Edit by edit: a small binder for the sigma factor CnrH

The target is the RNA polymerase sigma factor CnrH from Pirellulaceae.

Target sequence: MTFLRDRDLATFEQIVAAHETAVRAFVAVRIDDPFEAHDLAQEVFLLLWRRLEEIDLDQPLRPWLLAVAMNLVRQHRRKSRATPIGGNDGVLELLHDRIDSSDVVDGPVFVALERCLGKLDEAARQLIRWRYEDGLVIREICQRVGSGHSVVTMKLHRLRSLLFDCIQTNTQEAS

Starting binder, the first current lead: MRRRRLSRAERRRREKERLEDEMQDLFFALLFAAKRNGYDQEGFFQQVLEDFLEEYAEAMARFQ

Computed backbone of the complex, before any changes:
């Protein structure tokens, strides 16, 4: 475990700059009130600062930041019982811009993802790759398929529902 | 006035579909982010994703 000190204040600020948009996007989609979402996203980074000395710098920080954000959202929902998603598509686009890696993660949900992706035809798999692996915004996908926004969003909606149901089924089997 | 007024049931159905779509979109964004980062020590991301699935079920139950 590596401890952070004054020289790592700059590192903390770099972490915030690199992940703030993604964390705010993650929280804003799950919290209806934008002011509460802003405050909760701030709390994620305050918790990071307080726990910097406990952080293992040899591990990826983005997974830990998203997990912290998820826990804070859950705590907030129990107190407020608010609707989980505020519905900001621009926020989801910013989240996709911040993701860049190629490794496979271990666990039943990830095993189910691979199985369910394998069941899609090539055209459907390509739409999913553009949206979630390549991080394209909907406009860019529209340009690639030559279809309107409504057509692409409807296709993605159907694919998301199909994949989501498939993953839930296969996660139960994979455990 | 517009062509026709949506019924209460139709408005609730559309609201449910919108929420469902938004939560699923976020789920896949998070799932692929975890996959790309390539690390899930002690099942940490797995637990976060399972907690998301519970929240999804609770949200959908409100529209039954």
């Amino acid at each position: 475990m590596t401890f952070l000190r004054d020289r790592d204040l700059a590192t903390f600020e770099q972490i915030v700059a690199a992940h703030e948009t993604a964390v705010r996007a993650f929280v804003a989609v799950r919290i209806d009130d934008p002011f509460e979402a802003h405050d909760l996203a701030q709390e994620v980074f305050l918790l990071l600062w307080r726990r910097l000395e406990e952080i293992d710098l040899d591990q990826p920080l983005r997974p830990w930041l998203l997990a912290v954000a998820m826990n804070l959202v859950r705590q907030h929902r129990r107190k407020s019982r608010a609707t989980p998603i505020g519905g900001n598509d621009g926020v989801l686009e910013l989240l996709h811009d911040r993701i860049d890696s190629s490794d496979v993660v271990d666990g039943p949900v990830f095993v189910a993802l691979e199985r369910c992706l394998g069941k899609l035809d090539e055209a459907a798999r390509q739409l999913i790759r553009w949206r979630y692996e390549d991080g394209l915004v909907i406009r860019e996908i529209c340009q690639r398929v030559g279809s309107g926004h409504s057509v692409v969003t409807m296709k993605l909606h159907r694919l998301r529902s199909l994949l989501f149901d498939c993953i839930q089924t296969n996660t139960q089997e994979a455990s | 006035m517009r062509r026709r007024r949506l019924s209460r049931a139709e408005r609730r159905r559309r609201e449910k579909e919108r929420l469902e779509d938004e939560m699923q979109d976020l789920f896949f964004a998070l799932l692929f982010a975890a996959k790309r980062n390539g690390y899930d020590q002690e099942g940490f991301f797995q637990q976060v994703l399972e907690d998301f699935l519970e929240e999804y079920a609770e949200a959908m139950a409100r529209f039954q």

Nothing here was measured in a lab: the structures are computed models, and each effect is called from a structure prediction model's own score for the interface.

Trial 1 brings three replacements: D21N on helix 1, and F44R and F45I on helix 2. Predicted affinity for the target after the trio is about unchanged, so the starting design remains the current lead. The binder's Asp21 hydrogen-bonds to the target's His157 and forms a salt bridge with its Arg160; Asn21, having no charge, keeps only a hydrogen bond to Arg160. Phe44 gives up its packing against Trp64 and Ala67, and Ile45 touches Phe110 more lightly than Phe45 did. The pose shifts, and the contacts don't explain why these losses cost so little.

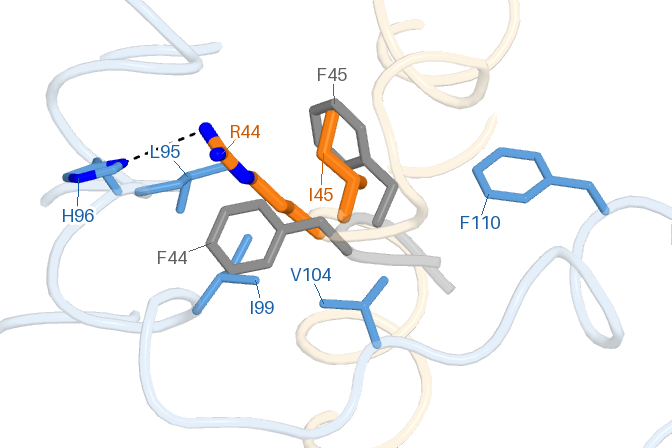
F44R and F45I near the target's Leu95, Ile99 and Phe110, with the old side chains gray, the new ones orange and the target's residues blue. Throughout, dashed lines are the polar contacts of just the one model drawn; a bond that most other predictions lack is treated as absent in the text.

Trial 2 combines A29Q on helix 1, D40T in the loop between the helices and Y56H on helix 2. Swapped into the current lead, they are predicted to boost binding to the target, and all three are carried forward. Gln29 now rests on the target's Tyr132, which Ala29 hardly reached. Thr40 hydrogen-bonds to Asp106, pairs backbone to backbone with Gly107 and lies against Phe110, where Asp40 had only faint contacts. A neutral threonine probably sits more easily beside the acidic Asp106 than an aspartate does. His56 stays against Phe164, as Tyr56 did. The trial can't say which replacement matters most.

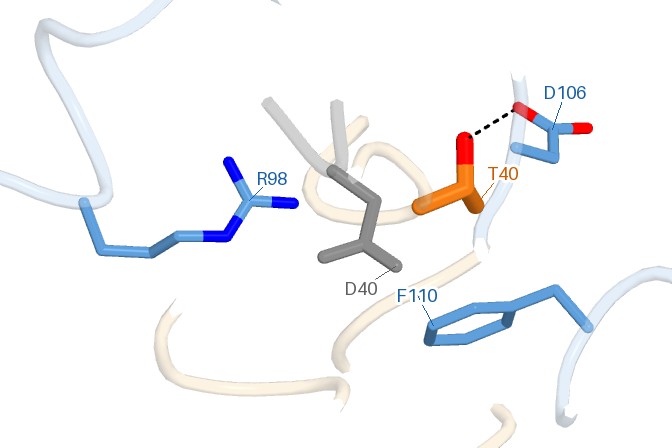
D40T beside the target's Arg98, Asp106 and Phe110, with the old binder laid onto the new pose.

Trial 3 tests Q41W and E42L in the loop with Q46W and R62K on helix 2. The modelled grip of this variant on the target loosens, and the current lead stays. Gln46 had packed along Gly107, Pro108 and Val109 and hydrogen-bonded to the backbone of Val109; Trp46 keeps only the packing on Val109. Tryptophan's bulk may simply fit poorly here. Trp41 and Leu42 find no steady partner, residue 62 has none before or after, and the unchanged Thr40 loses its pairing with Gly107.

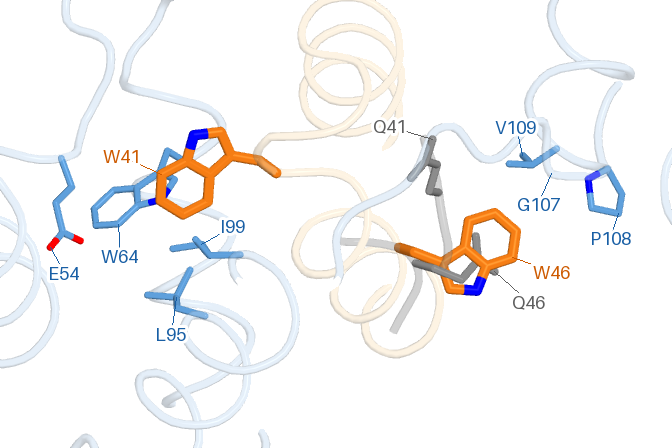
Q41W and Q46W near the target's Ile99, Gly107, Pro108 and Val109, with the old binder laid onto the new pose.

Trial 4 makes a single replacement, F27L, on helix 1. With Leu27, interaction with the target is predicted to be strongly disfavoured, and the current lead stays. Phe27 packs against the target's Phe164 and Ile167. Leu27 has no steady contact, and the whole binder adopts a different pose. Leucine is greasy too, so the likely loss is the aromatic ring.

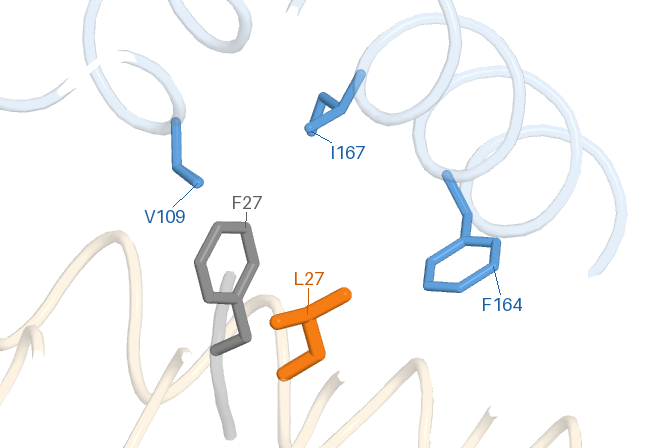
F27L near the target's Val109, Phe164 and Ile167.

Trial 5 joins D21Q and L30R on helix 1 with Q46K on helix 2. With all three in place, the binder is predicted to bind the target about the same, and the lead is kept. Gln21 loses the salt bridge but hydrogen-bonds to both His157 and Arg160. Arg30 packs on the target's Val29, though it sits close to the target's own Arg30, a like charge. Lys46 loses every contact Gln46 had. New contacts elsewhere, including a salt bridge from the binder's Arg36 to the target's Asp32, may offset that.

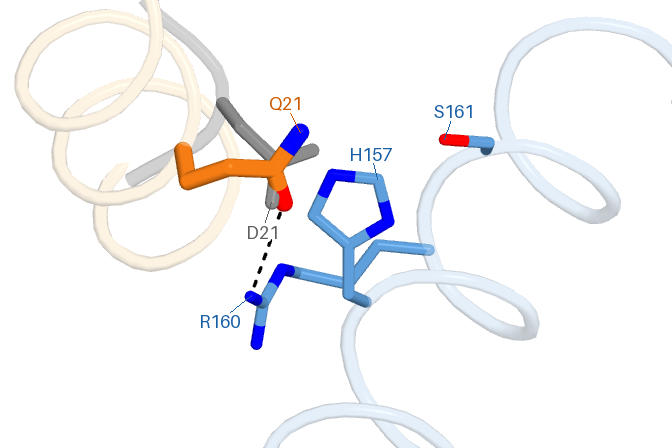
D21Q near the target's His157, Arg160 and Ser161, with the old binder laid onto the new pose.

Trial 6 is R36G alone, near the end of helix 1. Predicted affinity for the target after R36G is improved, and Gly36 joins the current lead. On paper this is a loss: Arg36 hydrogen-bonds to the backbone of the target's Tyr132, and glycine has no side chain to replace it. Yet Gln41, in the nearby loop, gains a hydrogen bond to the backbone of Val104. Removing a large side chain may let the loop settle better.

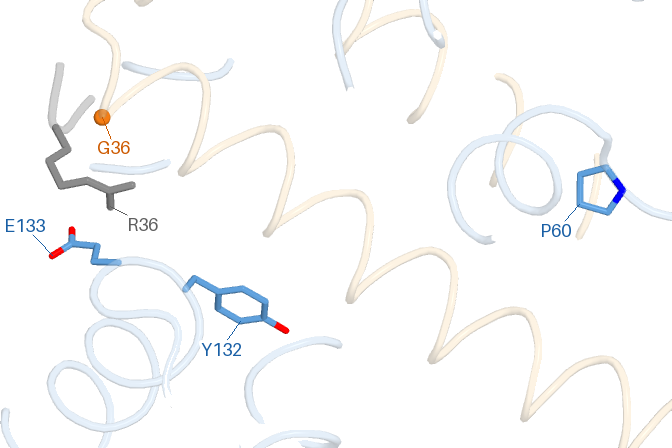
R36G near the target's Pro60, Tyr132 and Glu133.

Trial 7 groups Q24Y on helix 1, Q41W in the loop, and Q46V and L53E on helix 2. Swapped into the current lead, the set is predicted to impair binding severely, and it is dropped. Tyr24 keeps good contact with Arg160 and Phe164. The other three lose ground: Trp41 gives up the hydrogen bond to Val104, Val46 has no steady contact, and Glu53 leaves Phe164, Gln168 and Thr171. A charged glutamate is probably a poor match for the greasy Phe164, but the blame can't be divided.

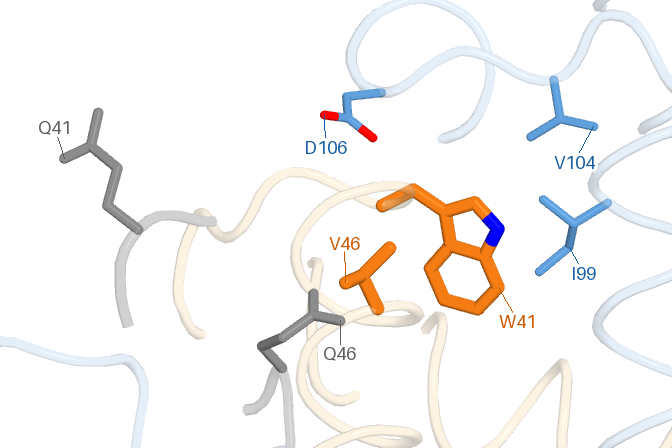
Q41W and Q46V near the target's Ile99, Val104 and Asp106, with the old binder laid onto the new pose.

Trial 8 returns to helix 2 with one replacement, Q46M. The predicted grip of the Q46M variant on the target loosens greatly, and the lead keeps Gln46. Met46 still lies against Val109 but loses Gly107, Pro108 and the hydrogen bond to the backbone of Val109, a bond its side chain is poorly suited to make. Gln41 also loses its hydrogen bond to Val104. Lys46 was tolerated in a mixed trial, so the need for glutamine may depend on the surroundings.

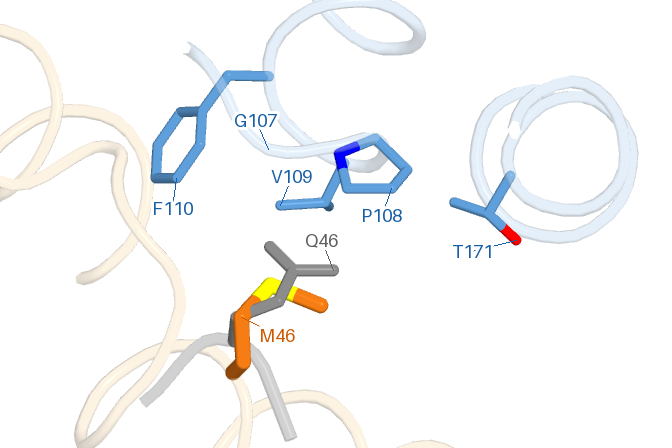
Q46M near the target's Gly107, Pro108, Val109 and Phe110.

Trial 9 reverses one carried replacement on helix 2: H56Y. Under the H56Y variant, interaction with the target is predicted to be essentially unaffected, and His56 stays. Either side chain packs on Phe164, as two aromatic rings plausibly can. Gln41 loses its hydrogen bond to Val104, with no clear predicted cost.

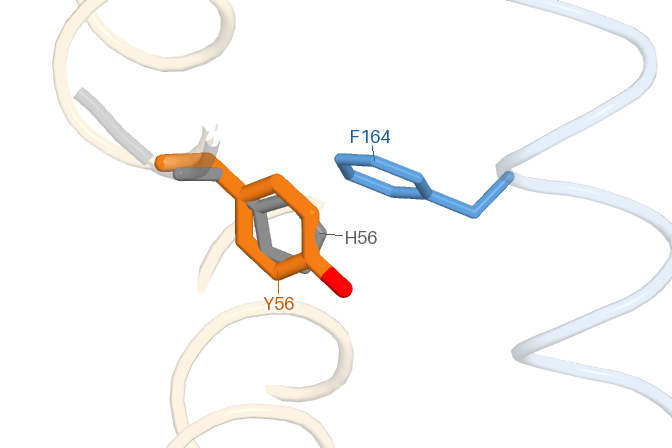
H56Y against the target's Phe164, with the old binder laid onto the new pose.

Trial 10 changes the end of helix 1 and the loop together: K35A, N37V, Y39I and T40Y. With these in place, the binder is predicted to bind the target far worse, and the lead is unchanged. Lys35 forms salt bridges with the target's Glu114 and Glu133; Ala35, with no charge, can't. Tyr40 packs on Val104 and Phe110 but loses the hydrogen bond to Asp106 and the pairing with Gly107. Val37 and Ile39 add little. The four effects can't be separated.

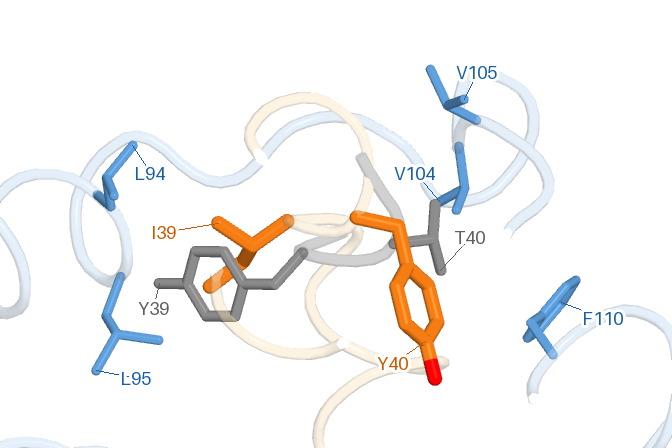
T40Y and Y39I near the target's Leu94, Val104, Val105 and Phe110, with the old binder laid onto the new pose.

Trial 11 pairs E42S in the loop with F44R, L53M and A57N on helix 2. Predicted affinity for the target after these four is improved, and all are carried forward. Ser42 hydrogen-bonds to Asp97, where Glu42 had packed on Ile99. Arg44 trades packing on Leu95 and Arg98 for salt bridges with Glu93 and Asp97, and its backbone hydrogen-bonds to Asp97. Met53 keeps Phe164 and Gln168 but leaves Thr171, while Asn57 gains a hydrogen bond to Gln168. Positive arginine suits this acidic pair, a plausible but unisolated reason for the gain.

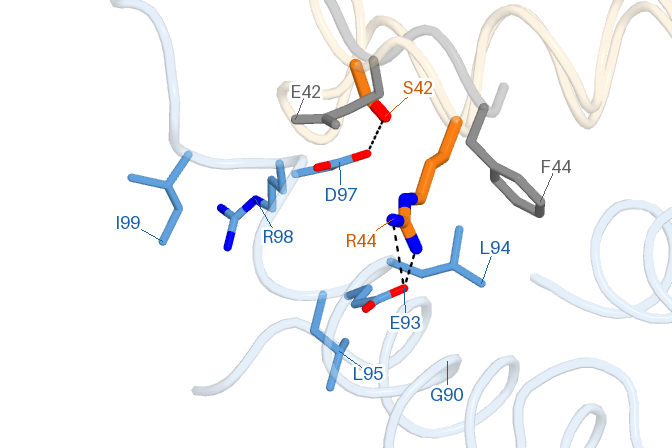
F44R and E42S near the target's Glu93, Leu95, Asp97, Arg98 and Ile99.

Trial 12 is the single loop replacement Y39L. Swapped into the current lead, Y39L is not predicted to alter binding noticeably, and Tyr39 remains. Tyr39 packs on the target's Arg98; Leu39 only grazes Phe110. That contact seems to carry little weight.

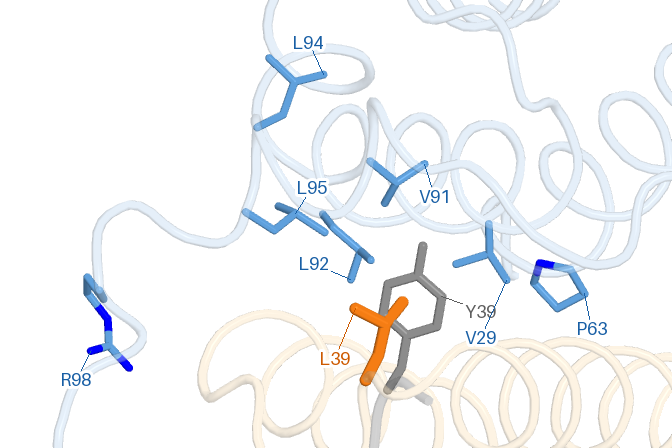
Y39L near the target's Val29, Leu94, Leu95 and Arg98.

Trial 13 sets F28H and A34S on helix 1 beside F45Y on helix 2. The modelled grip on the target loosens, and the lead stands. His28 still meets Tyr132, Arg160, Leu163 and Phe164, and its side chain hydrogen-bonds to the backbone of Arg160, but it loses Ile167. Ser34 stays on Phe110, and Tyr45 gains Ala25 and Val29. Histidine is smaller and more polar than phenylalanine, which may suit this mostly greasy patch less well. Thr40 also loses its pairing with Gly107.

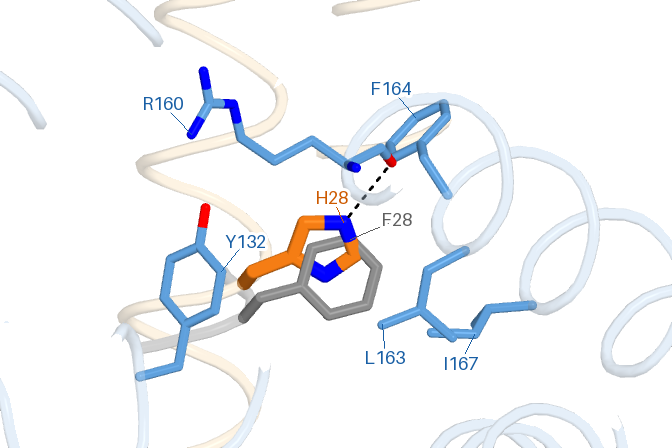
F28H among the target's Tyr132, Arg160, Leu163, Phe164 and Ile167.

Trial 14 puts three replacements on helix 1: L26R, A33S and K35R. Under this variant, interaction with the target is predicted to be about unaffected, so the lead is kept. Arg35 holds the same salt bridges with Glu114 and Glu133 and the same packing on Phe110, as its matching positive charge would allow. Arg26 and Ser33 make only faint contacts. Ser42 loses its hydrogen bond to Asp97 as the pose shifts.

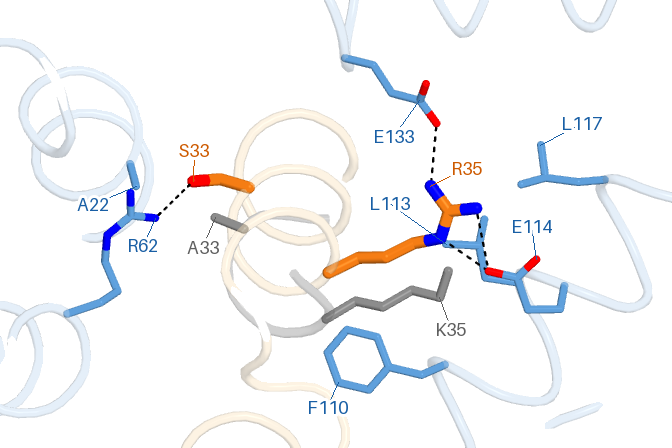
K35R and A33S near the target's Arg62, Phe110, Glu114 and Glu133.

Trial 15 tries F28I and N37I on helix 1 with L49W on helix 2. With these in place, the binder is predicted to bind the target far worse, and the lead stays. Ile28 loses Phe164 and Ile167, which the larger, aromatic Phe28 reached. Ile37 has no steady contact. Trp49 leaves Phe110 for Phe164, Ile167 and Gln168, and the pose shifts. Positions 28 and 49 are both plausible sources of the harm.

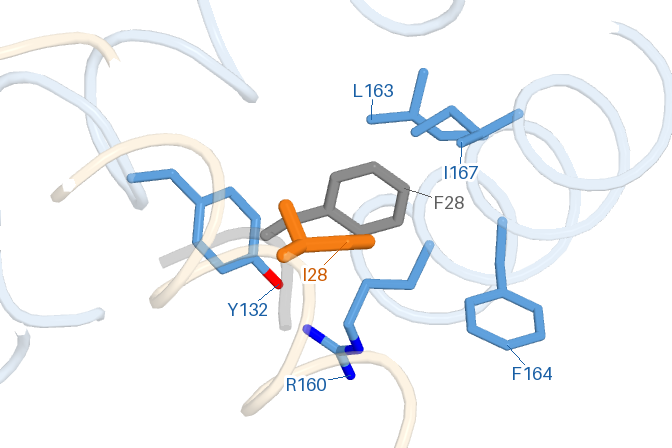
F28I among the target's Tyr132, Arg160, Leu163, Phe164 and Ile167.

Trial 16 spans helix 1, the loop and helix 2 with K35R, Y39L, Q41G and R44E. Predicted affinity for the target after this set is about unchanged, and the lead stays. Arg35 again replaces Lys35 contact for contact. Leu39 and Gly41 keep only light touches. Glu44, now negative, can't form salt bridges with Glu93 and Asp97, and Ser42 loses its hydrogen bond to Asp97. The contacts don't explain why so much loss costs so little.

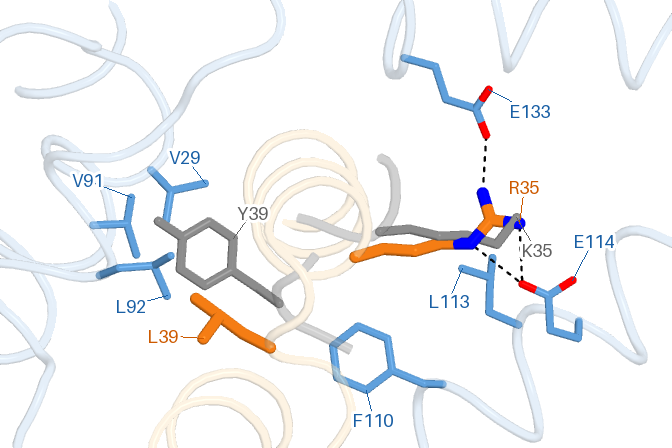
K35R and Y39L near the target's Val29, Phe110, Glu114 and Glu133.

Trial 17 isolates A33S on helix 1. Swapped into the current lead, A33S is not predicted to alter binding noticeably, and Ala33 stays. Ser33 gains packing on the target's Pro63, apparently too small a contact to matter.

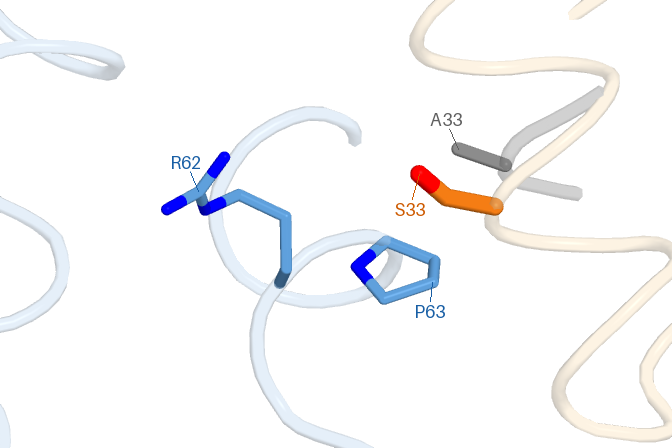
A33S near the target's Arg62 and Pro63.

Trial 18 combines F27V and L31I on helix 1, T40W in the loop and R44E on helix 2. The predicted grip of this variant on the target loosens greatly, and the lead is unchanged. Val27 only brushes Phe164, Ile31 keeps Phe110 but loses Val109 and Leu113, and Trp40 and Glu44 have no steady contact. Val27, like Leu27 earlier, lacks the aromatic ring, so it is a likely contributor. R44E was tolerated in another mixture, so it is a less likely main cause.

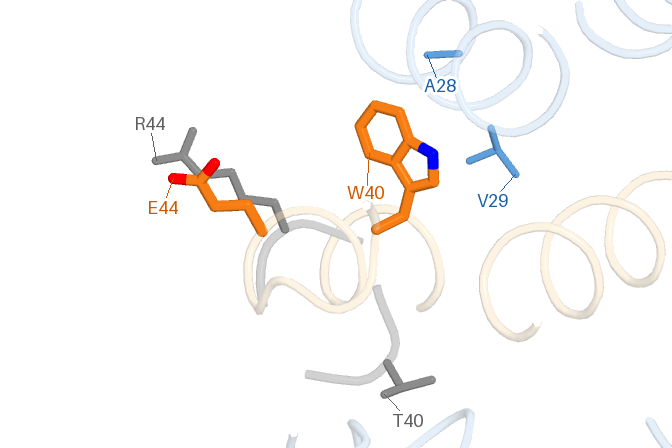
T40W and R44E near the target's Ala28 and Val29, with the old binder laid onto the new pose.

The overall best is the design from trial 11, carrying A29Q, R36G, D40T, E42S, F44R, L53M, Y56H and A57N. It is predicted to bind far better than the starting design.

Final binder: MRRRRLSRAERRRREKERLEDEMQDLFFQLLFAAKGNGYTQSGRFQQVLEDFMEEHNEAMARFQ

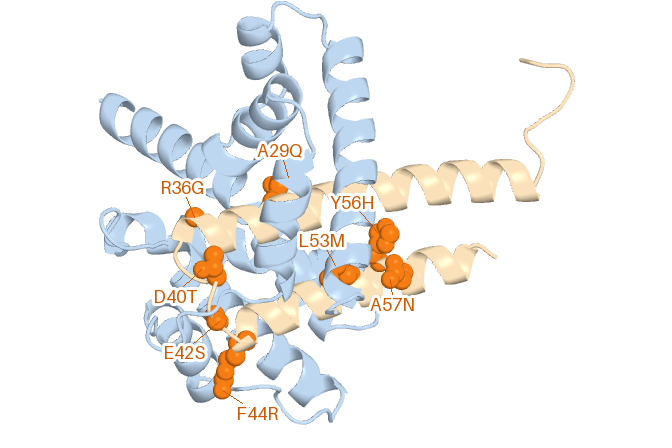
The whole final complex, with the target pale blue, the binder pale orange and the side chains that differ from the start shown as orange spheres.

What does this target want from a binder? The predictions favor an aromatic anchor on helix 1. Phe27 has the clearest case, since leucine alone is predicted to be very costly. Phe28 looks important too, though its replacements always came in company. Leu31, Leu49 and a greasy residue at 53 support them against Val109, Phe110 and Phe164; a charge at 53 is best avoided.

Position 35 favors a positive side chain, lysine or arginine, facing Glu114 and Glu133. At 46, glutamine is the safest choice: methionine alone is predicted to do great harm, though lysine passed in a mixture. Glycine at 36 is favored over arginine. Threonine at 40 suits Asp106 and Gly107, while the large aromatics tried there came with heavy predicted losses in mixed trials.

Ser42 and Arg44 match the acidic Glu93 and Asp97, but their share of the gain is uncertain, since R44E was tolerated once. Positions 33, 39 and 56 look forgiving of the swaps tried alone, and 21 accepted asparagine or glutamine in mixtures. The broader lesson is to protect the aromatic anchor first, then match charges, and not to assume that every added contact helps.